# Mutations in a minibinder against a small-conductance mechanosensitive channel

The target was a small-conductance mechanosensitive channel from Eubacteriales, possibly a single domain of it: MEPLFNELVKILNEQCSVVQKQLKASEAQNQALRDLDMQLLNQAVQQLEQQSITMKELDKQRETIQQQLGATVSDILPKAPFEIQLKLKEIQRQLKGDFQRISQLNEINKVLTMRAAQVNEVILNIFKTGGSSSTYRDSGAIQQKGRPAGILNKTV

The starting design was a 68-residue minibinder: MIFFSHEAEEVLIKAFEAKEALASADDEEDVEELLEILKEIIREVIKILFELYDFLEKYIFEKFLKNY

Computed backbone of the complex, before any changes:
């Protein structure tokens, strides 16, 4: 009985770590959307996906242990030793808080994505006709896009 | 259930390749074609992002219902 409780706490702590990484990725996504930073955006999305896959694996492990204990975390609390109850309560508080924050960021990031999509379409049209001053450093950046005011300003 | 790793990577590789080609393009028809490709790629990124938001909303809802 006590080994199952200890294993449950271990898995739940790993889930707390995953959710913290998801929160940081959601914050990075928010920053990337505000800055229109595609590299940071990609990194944040990949982190969210990777952590969601890890979370799915941990959920399966936790469900197996909870079936052996016969209950959900909320039902297990009264049955657990007092020391385990303290750990489970703290874990529950951390997970709920972090999920609430991720949910808030998800709503904000959705709105920013709609705005970025609108701005990006306008920027691409301007880029075609005269370009921003955006200079990629040495990796094949979009530089002199040409000025296609009916005529490109490049010879060939 | 939506998994973004491979699709997002492919889209971003295509975006990088299109940006590289655009930087070296010297023909008006090539530039215009590359810009249309970039617009399509950005629309695909936006679609992937909205799918992610829907996934996260369901994921969080399930956690609240089942465990926490």
């Amino acid at each position: 009985m006590e080994p199952l409780f200890n294993e449950l706490v271990k898995i739940l702590n790993e889930q707390c770590s995953v959710v913290q990484k998801q929160l940081k990725a959601s914050e990075a996504q928010n920053q990337a959307l505000r800055d229109l930073d595609m590299q940071l955006l990609n990194q944040a999305v990949q982190q969210l996906e990777q952590q969601s896959i890890t979370m799915k694996e941990l959920d399966k492990q936790r469900e197996t242990i909870q079936q052996q204990l016969g209950a959900t975390v909320s039902d297990i609390l009264p049955k657990a030793p007092f020391e385990i109850q303290l750990k489970l309560k703290e874990i529950q508080r951390q997970l709920k808080g972090d999920f609430q924050r991720i949910s808030q960021l998800n709503e904000i990031n959705k709105v920013l994505t709609m705005r970025a999509a609108q701005v990006n379409e306008v920027i691409l049209n301007i880029f075609k006709t005269g370009g921003s001053s955006s200079t990629y450093r040495d990796s094949g950046a979009i530089q002199q896009k040409g000025r296609p005011a009916g005529i490109l300003n490049k010879t060939v | 259930m939506i998994f973004f790793s491979h699709e997002a990577e492919e889209v971003l590789i295509k975006a990088f390749e299109a940006k590289e080609a655009l930087a070296s393009a010297d023909d008006e028809e090539d530039v215009e074609e590359l810009l249309e490709i970039l617009k399509e790629i950005i629309r695909e990124v936006i679609k992937i992002l909205f799918e992610l938001y829907d996934f996260l909303e369901k994921y969080i809802f399930e956690k609240f219902l089942k465990n926490y």

The site was mostly helical. The binder's second helix ran from the target's Phe127 and Lys128, past Thr113 and Asn106, to Phe99, while its first helix met the target's Asn42 and Glu49. All structures and binding effects described here came from computation, not experiment. Each mutant was made from, and compared with, the best design up to that point, called the working design.

## 1. Positions 25, 32 and 68

Together, alanine 25 to lysine, glutamate 32 to glutamine and tyrosine 68 to tryptophan likely disfavored complex formation, and were discarded. The mutant could not be placed reliably on the target. The binder's Ala25 had made no lasting contact, but its Glu32 had formed a salt bridge with the target's Lys128, and its Tyr68 had hydrogen-bonded to the target's Gln15 and rested on Leu95 and Phe99. Losing the charge or the hydroxyl may have mattered, but no mutation was tested alone.

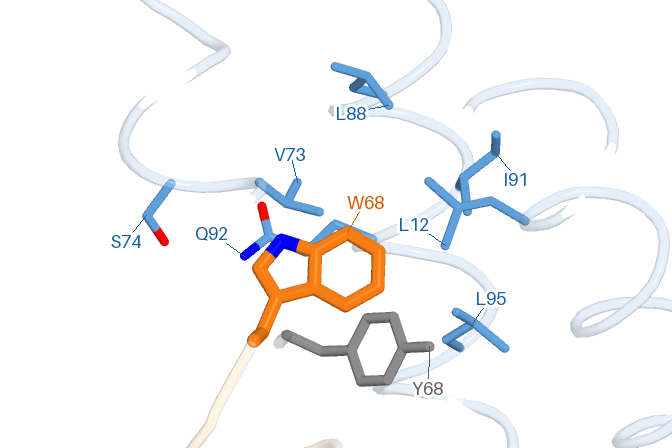
Tyrosine 68 to tryptophan near the target's Leu12, Gln92 and Leu95, with the old side chain gray, the new one orange and target residues blue. Dashes in these pictures mark polar contacts in a single prediction; the text follows the consensus of the predictions, so the two can differ.

## 2. Position 35

Introduced into the working design, leucine 35 to tyrosine produced no net change in predicted binding. Leucine had lain against the target's Phe127 and Lys128. In a shifted pose, tyrosine kept these contacts, reached Leu124 and hydrogen-bonded to Asn125. The added contacts brought no evident benefit, and leucine was retained.

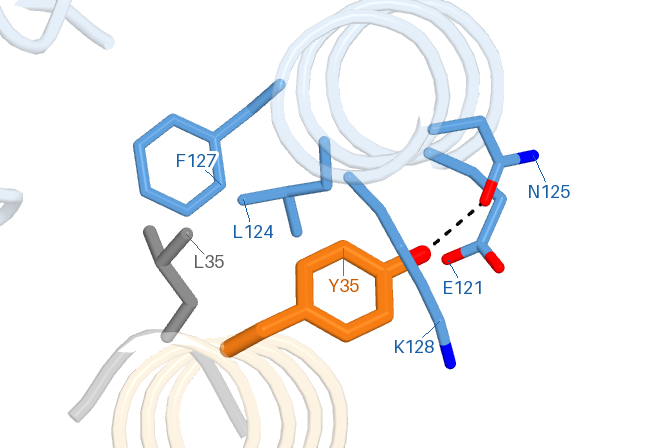
Leucine 35 to tyrosine, with the target's Leu124, Asn125, Phe127 and Lys128.

## 3. Position 50

Introducing phenylalanine 50 to glutamine left the binder's computed affinity about the same. The ring had covered the target's Lys110, Thr113 and Met114, whereas glutamine only grazed Met114 and the binder shifted. This packing therefore appeared dispensable, although phenylalanine stayed.

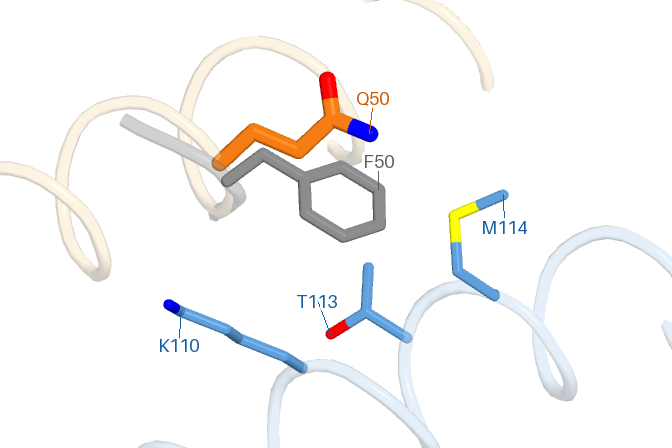
Phenylalanine 50 to glutamine, with the target's Lys110, Thr113 and Met114.

## 4. Position 52

With leucine 52 to histidine, the binder's modelled hold on the target tightened, and this mutant became the working design. Leucine had packed against the target's Val45. Histidine kept that contact, added Leu48 and hydrogen-bonded to Gln29 and Glu49. A ring able to both pack and hydrogen-bond probably suited this partly polar patch.

The pose also moved. The binder's Tyr59 gained contact with the target's Ser52, and its Tyr68 with Met55. The binder's Val45 left the target's Met38, and its Tyr53 lost a hydrogen bond to Gln29.

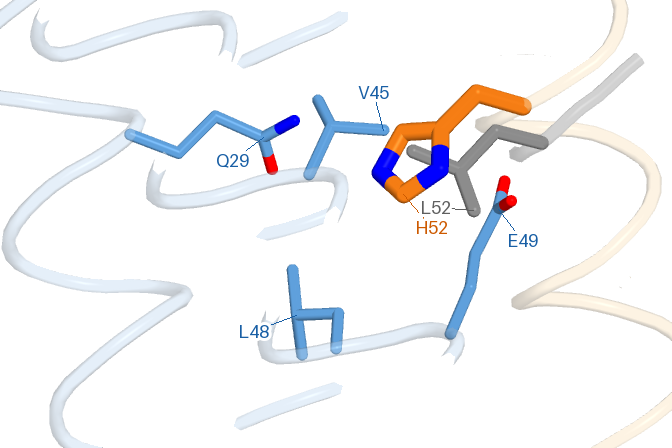
Leucine 52 to histidine, with the target's Gln29, Val45, Leu48 and Glu49.

## 5. Positions 4, 5 and 55

Phenylalanine 4 to alanine, serine 5 to tryptophan and phenylalanine 55 to proline were assessed together. The verdict was a large predicted loss, and all were rejected. No dependable binding arrangement emerged. Previously, the binder's Phe4 had touched the target's Glu49, its Ser5 had touched Gln46, and its Phe55 had lain on Glu49 and Ser52. Proline lacks the amide hydrogen needed within a helix, and tryptophan could have crowded the space that serine occupied. Either was a plausible cause, as was the loss of the rings.

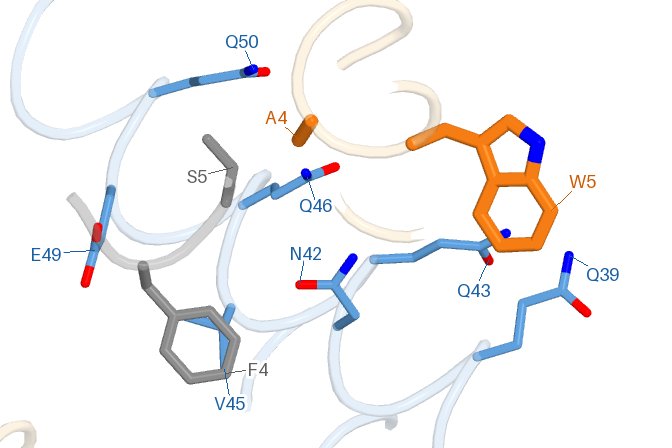
Phenylalanine 4 to alanine and serine 5 to tryptophan, laid onto the earlier design's pose near the target's Asn42, Gln46 and Glu49.

## 6. Position 8

Alanine 8 to leucine was predicted to favor complex formation strongly, and was carried forward. Alanine, in the binder's first helix, had hardly reached the target's Asn42. Leucine packed against it, and the binder's Ser5 gained contact with the target's Val45. The longer side chain may have filled a gap and seated this helix better.

Elsewhere, the binder's Tyr53 lost a hydrogen bond to the backbone of the target's Asn109, its Tyr59 left Phe99, and its Tyr68 left Met55. The contacts alone did not account for the size of the gain.

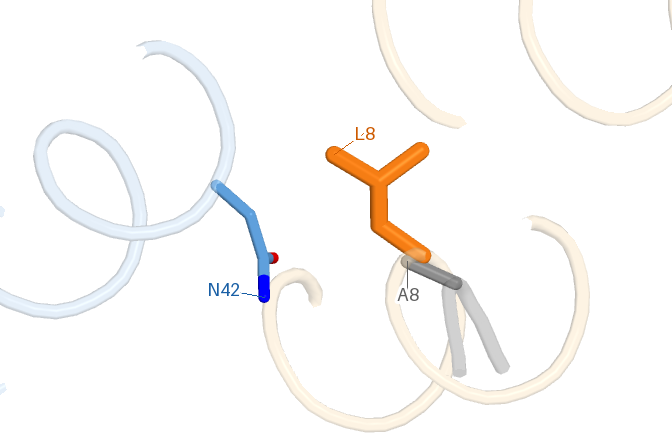
Alanine 8 to leucine, with the target's Asn42.

## 7. Position 64

In the working design, phenylalanine 64 to tyrosine produced no net change in computed binding and was not kept. Although the pose shifted, both rings lay against the target's Lys96 and Phe99, and the added hydroxyl found no partner on the target.

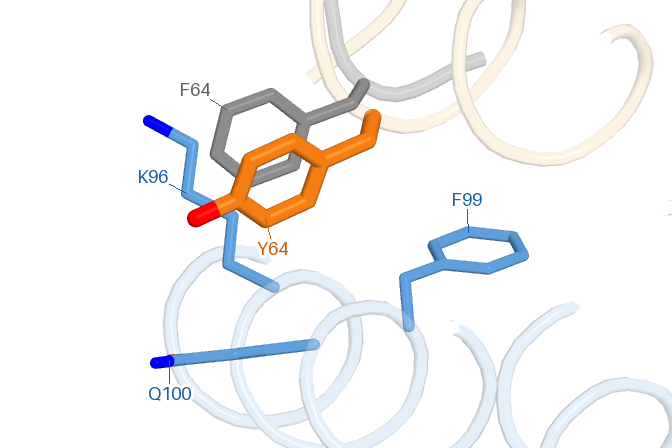
Phenylalanine 64 to tyrosine, with the target's Lys96, Phe99 and Gln100.

## 8. Position 23

Introducing alanine 23 to leucine left the expected affinity essentially unchanged, so alanine remained. Both side chains, in the binder's first helix, merely brushed the target's Arg147. The extra bulk apparently found no surface to bury.

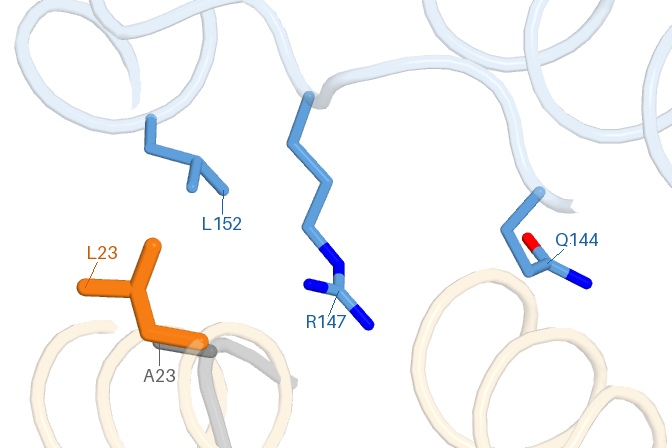
Alanine 23 to leucine, with the target's Gln144, Arg147 and Leu152.

## 9. Position 50

With phenylalanine 50 to valine, the binder's predicted hold was unchanged, and the mutation was set aside. Valine gave up the ring's packing on the target's Lys110, Thr113 and Met114, keeping only slight contact with Lys110. That lysine switched its salt bridge from the binder's Glu57 to its Asp54, and Glu57 no longer sat near the like charge of the target's Glu107. These changes may have offset the lost packing, but the glutamine mutant had also suggested that the ring was not essential.

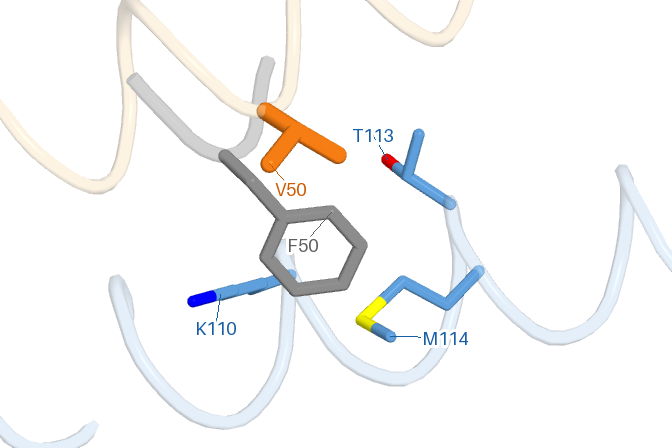
Phenylalanine 50 to valine, with the target's Lys110, Thr113 and Met114.

## 10. Position 24

For serine 24 to histidine, the computed verdict was neutral. Neither residue engaged the target consistently from this spot in the first helix. The binder's Leu35 regained contact with the target's Lys128, without apparent benefit, and serine was kept.

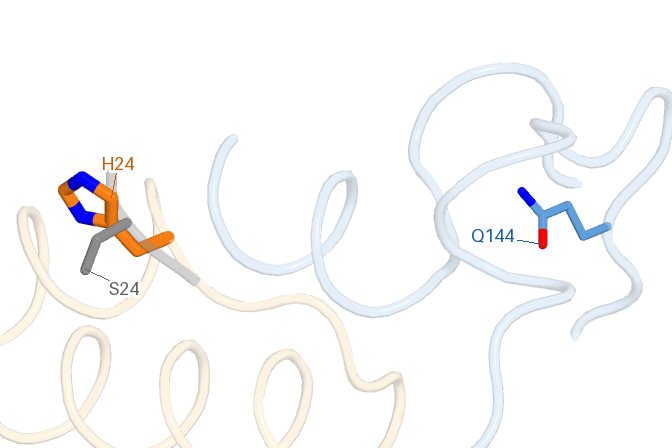
Serine 24 to histidine, with the target's Gln144.

## 11. Position 67

Asparagine 67 to aspartate likely left complex formation unaffected and was not adopted. In the working design, this asparagine near the binder's C-terminus had no stable partner on the target. Aspartate only skimmed the target's Thr72 and Val73, and its charge formed no salt bridge across the interface.

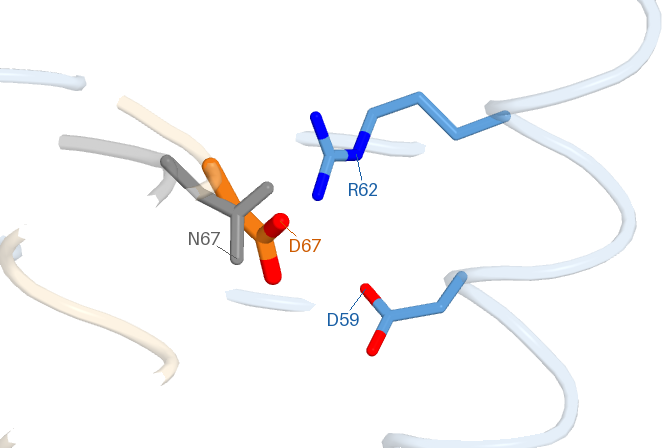
Asparagine 67 to aspartate, with the target's Asp59 and Arg62.

## 12. Position 56

Introduced into the working design, leucine 56 to asparagine produced no net change in modelled binding. Leucine had nestled among the target's Leu48, Ile102 and Asn106, whereas asparagine hydrogen-bonded to Asn106. The polar bond may have roughly compensated for the lost hydrophobic contact. Leucine was retained.

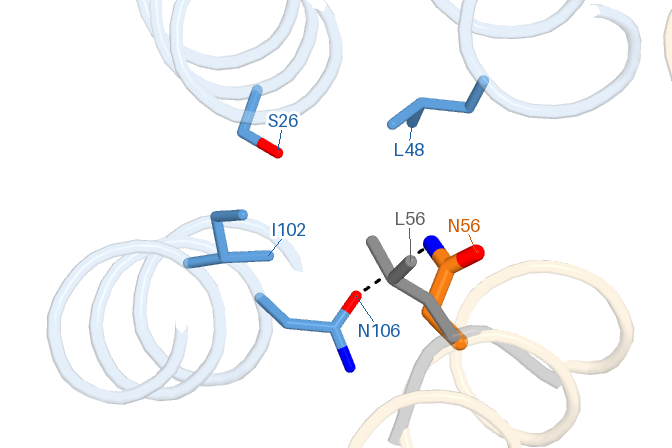
Leucine 56 to asparagine, with the target's Ser26, Leu48, Ile102 and Asn106.

## 13. Positions 4, 53 and 55

Introducing phenylalanine 4 to histidine, tyrosine 53 to phenylalanine and phenylalanine 55 to tryptophan increased the binder's predicted affinity, and all three entered the working design. The binder's His4 kept the backbone hydrogen bond to the target's Glu49 but lost the packing there. Its Phe53 gave up a hydrogen bond to the target's Thr113, while keeping a backbone bond to Asn106 and packing against Asn106, Asn109, Lys110 and Thr113. Its Trp55 spread over the target's Leu48, Glu49 and Ser52, where phenylalanine had reached only Ser52.

The pose shifted, and the binder's Lys39 no longer lay near the like charge of the target's Lys128. The broader tryptophan ring was a plausible contributor, but the gain could not be assigned to any one mutation.

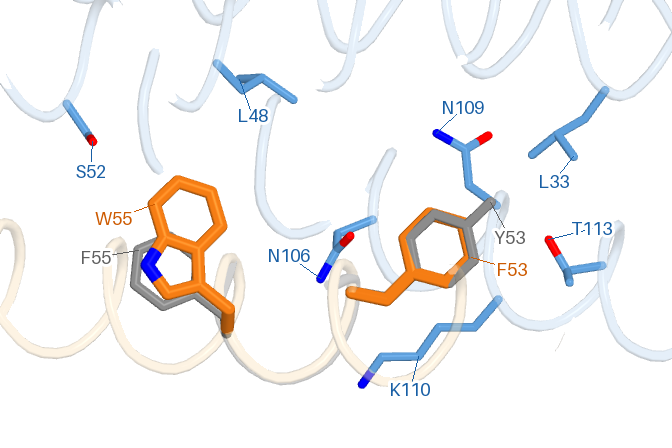
Tyrosine 53 to phenylalanine and phenylalanine 55 to tryptophan, with the target's Leu48, Ser52, Asn106, Asn109, Lys110 and Thr113.

## 14. Positions 33, 37 and 64

With glutamate 33 to leucine, isoleucine 37 to phenylalanine and phenylalanine 64 to tyrosine, the binder's computed hold stayed about the same, and none was kept. Binder positions 33 and 37, in the second helix, stayed clear of the target before and after. Despite a shift in pose, tyrosine reproduced phenylalanine's contacts with the target's Lys96, Phe99 and Gln100.

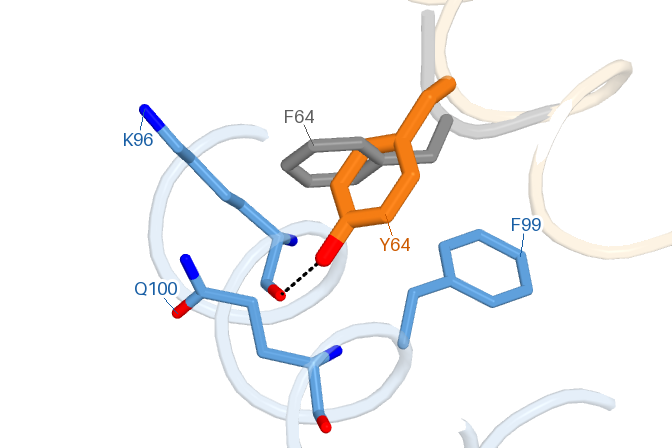
Phenylalanine 64 to tyrosine in mutant 14, with the target's Lys96, Phe99 and Gln100.

## 15. Positions 38, 40 and 64

Leucine 38 to isoleucine, glutamate 40 to alanine and phenylalanine 64 to tyrosine were assessed together. The predicted effect was neutral, and the working design stood. Binder positions 38 and 40 made no persistent target contact in either form. Here the binder shifted, and its Tyr64 remained on the target's Lys96 and hydrogen-bonded to Gln100, but stopped packing against Phe99 and Gln100. The binder's Asn67 also met and hydrogen-bonded to the target's Arg62. The gains and losses may have cancelled.

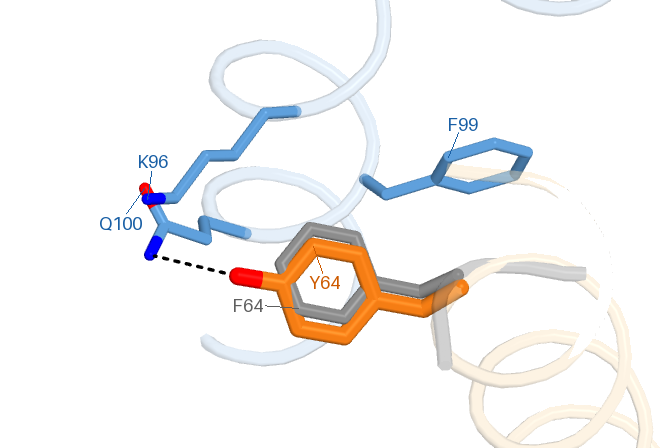
Phenylalanine 64 to tyrosine in mutant 15, with the target's Lys96, Phe99 and Gln100.

## 16. Positions 3, 27 and 30

Phenylalanine 3 to methionine, aspartate 27 to serine and aspartate 30 to isoleucine likely left complex formation unaffected, and were not carried forward. In a shifted pose, the flexible methionine in the binder's N-terminal loop settled against the target's Glu49, which phenylalanine had only grazed. Binder positions 27 and 30, around the start of the second helix, remained uninvolved.

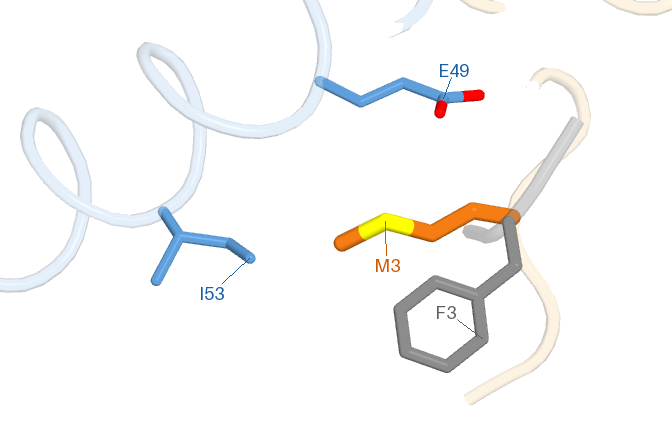
Phenylalanine 3 to methionine, with the target's Glu49 and Ile53.

## Final design

The best design was mutant 13, which carried His4, Leu8, His52, Phe53 and Trp55: MIFHSHELEEVLIKAFEAKEALASADDEEDVEELLEILKEIIREVIKILFEHFDWLEKYIFEKFLKNY

It was predicted to bind far better than the starting design, and its interface was modelled with confidence.

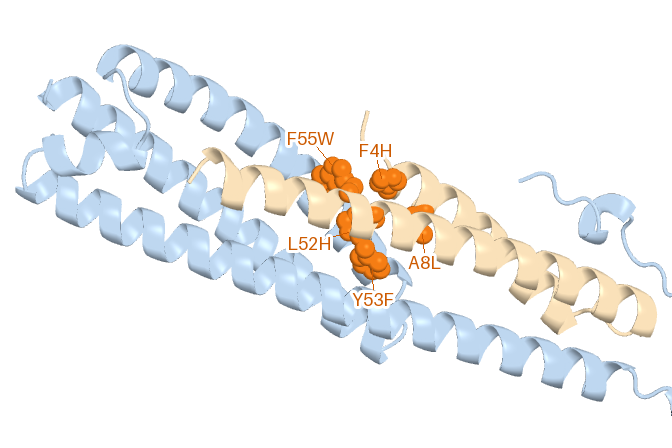
The whole final complex, with the target pale blue, the binder pale orange and side chains that differ from the start as orange spheres.

## What the predictions favored

The predictions favored close packing and hydrogen bonding on the target surface around Gln29, Asn42, Val45, Leu48 and Glu49. The clearest preferences were for leucine over alanine at binder position 8, against the target's Asn42, and for histidine over leucine at position 52, where it both packed and hydrogen-bonded to the target's Gln29. Histidine at binder position 4, phenylalanine at 53 and tryptophan at 55 were favored as a set.

Nonpolar side chains carried much of the remaining interface: the binder's Ile46 and Leu49 against the target's Thr113, and its Ile60, Phe64 and Tyr68 around the target's Phe99. The binder's Tyr59 hydrogen-bonded to the target's Gln22, and its Glu57 and Lys63 paired with the target's Lys110 and Asp59. These residues were not shown individually to be necessary. Binder positions 35, 50, 56 and 64 tolerated the alternatives tried, and mutations at the margins or away from the target offered no predicted gain.

The combinations to avoid were Ala4, Trp5 and Pro55 in the binder and, less severely, Lys25, Gln32 and Trp68. By inference, the predictions favored an unbroken second helix, a small residue at position 5, and added bulk where a target surface lay just within reach.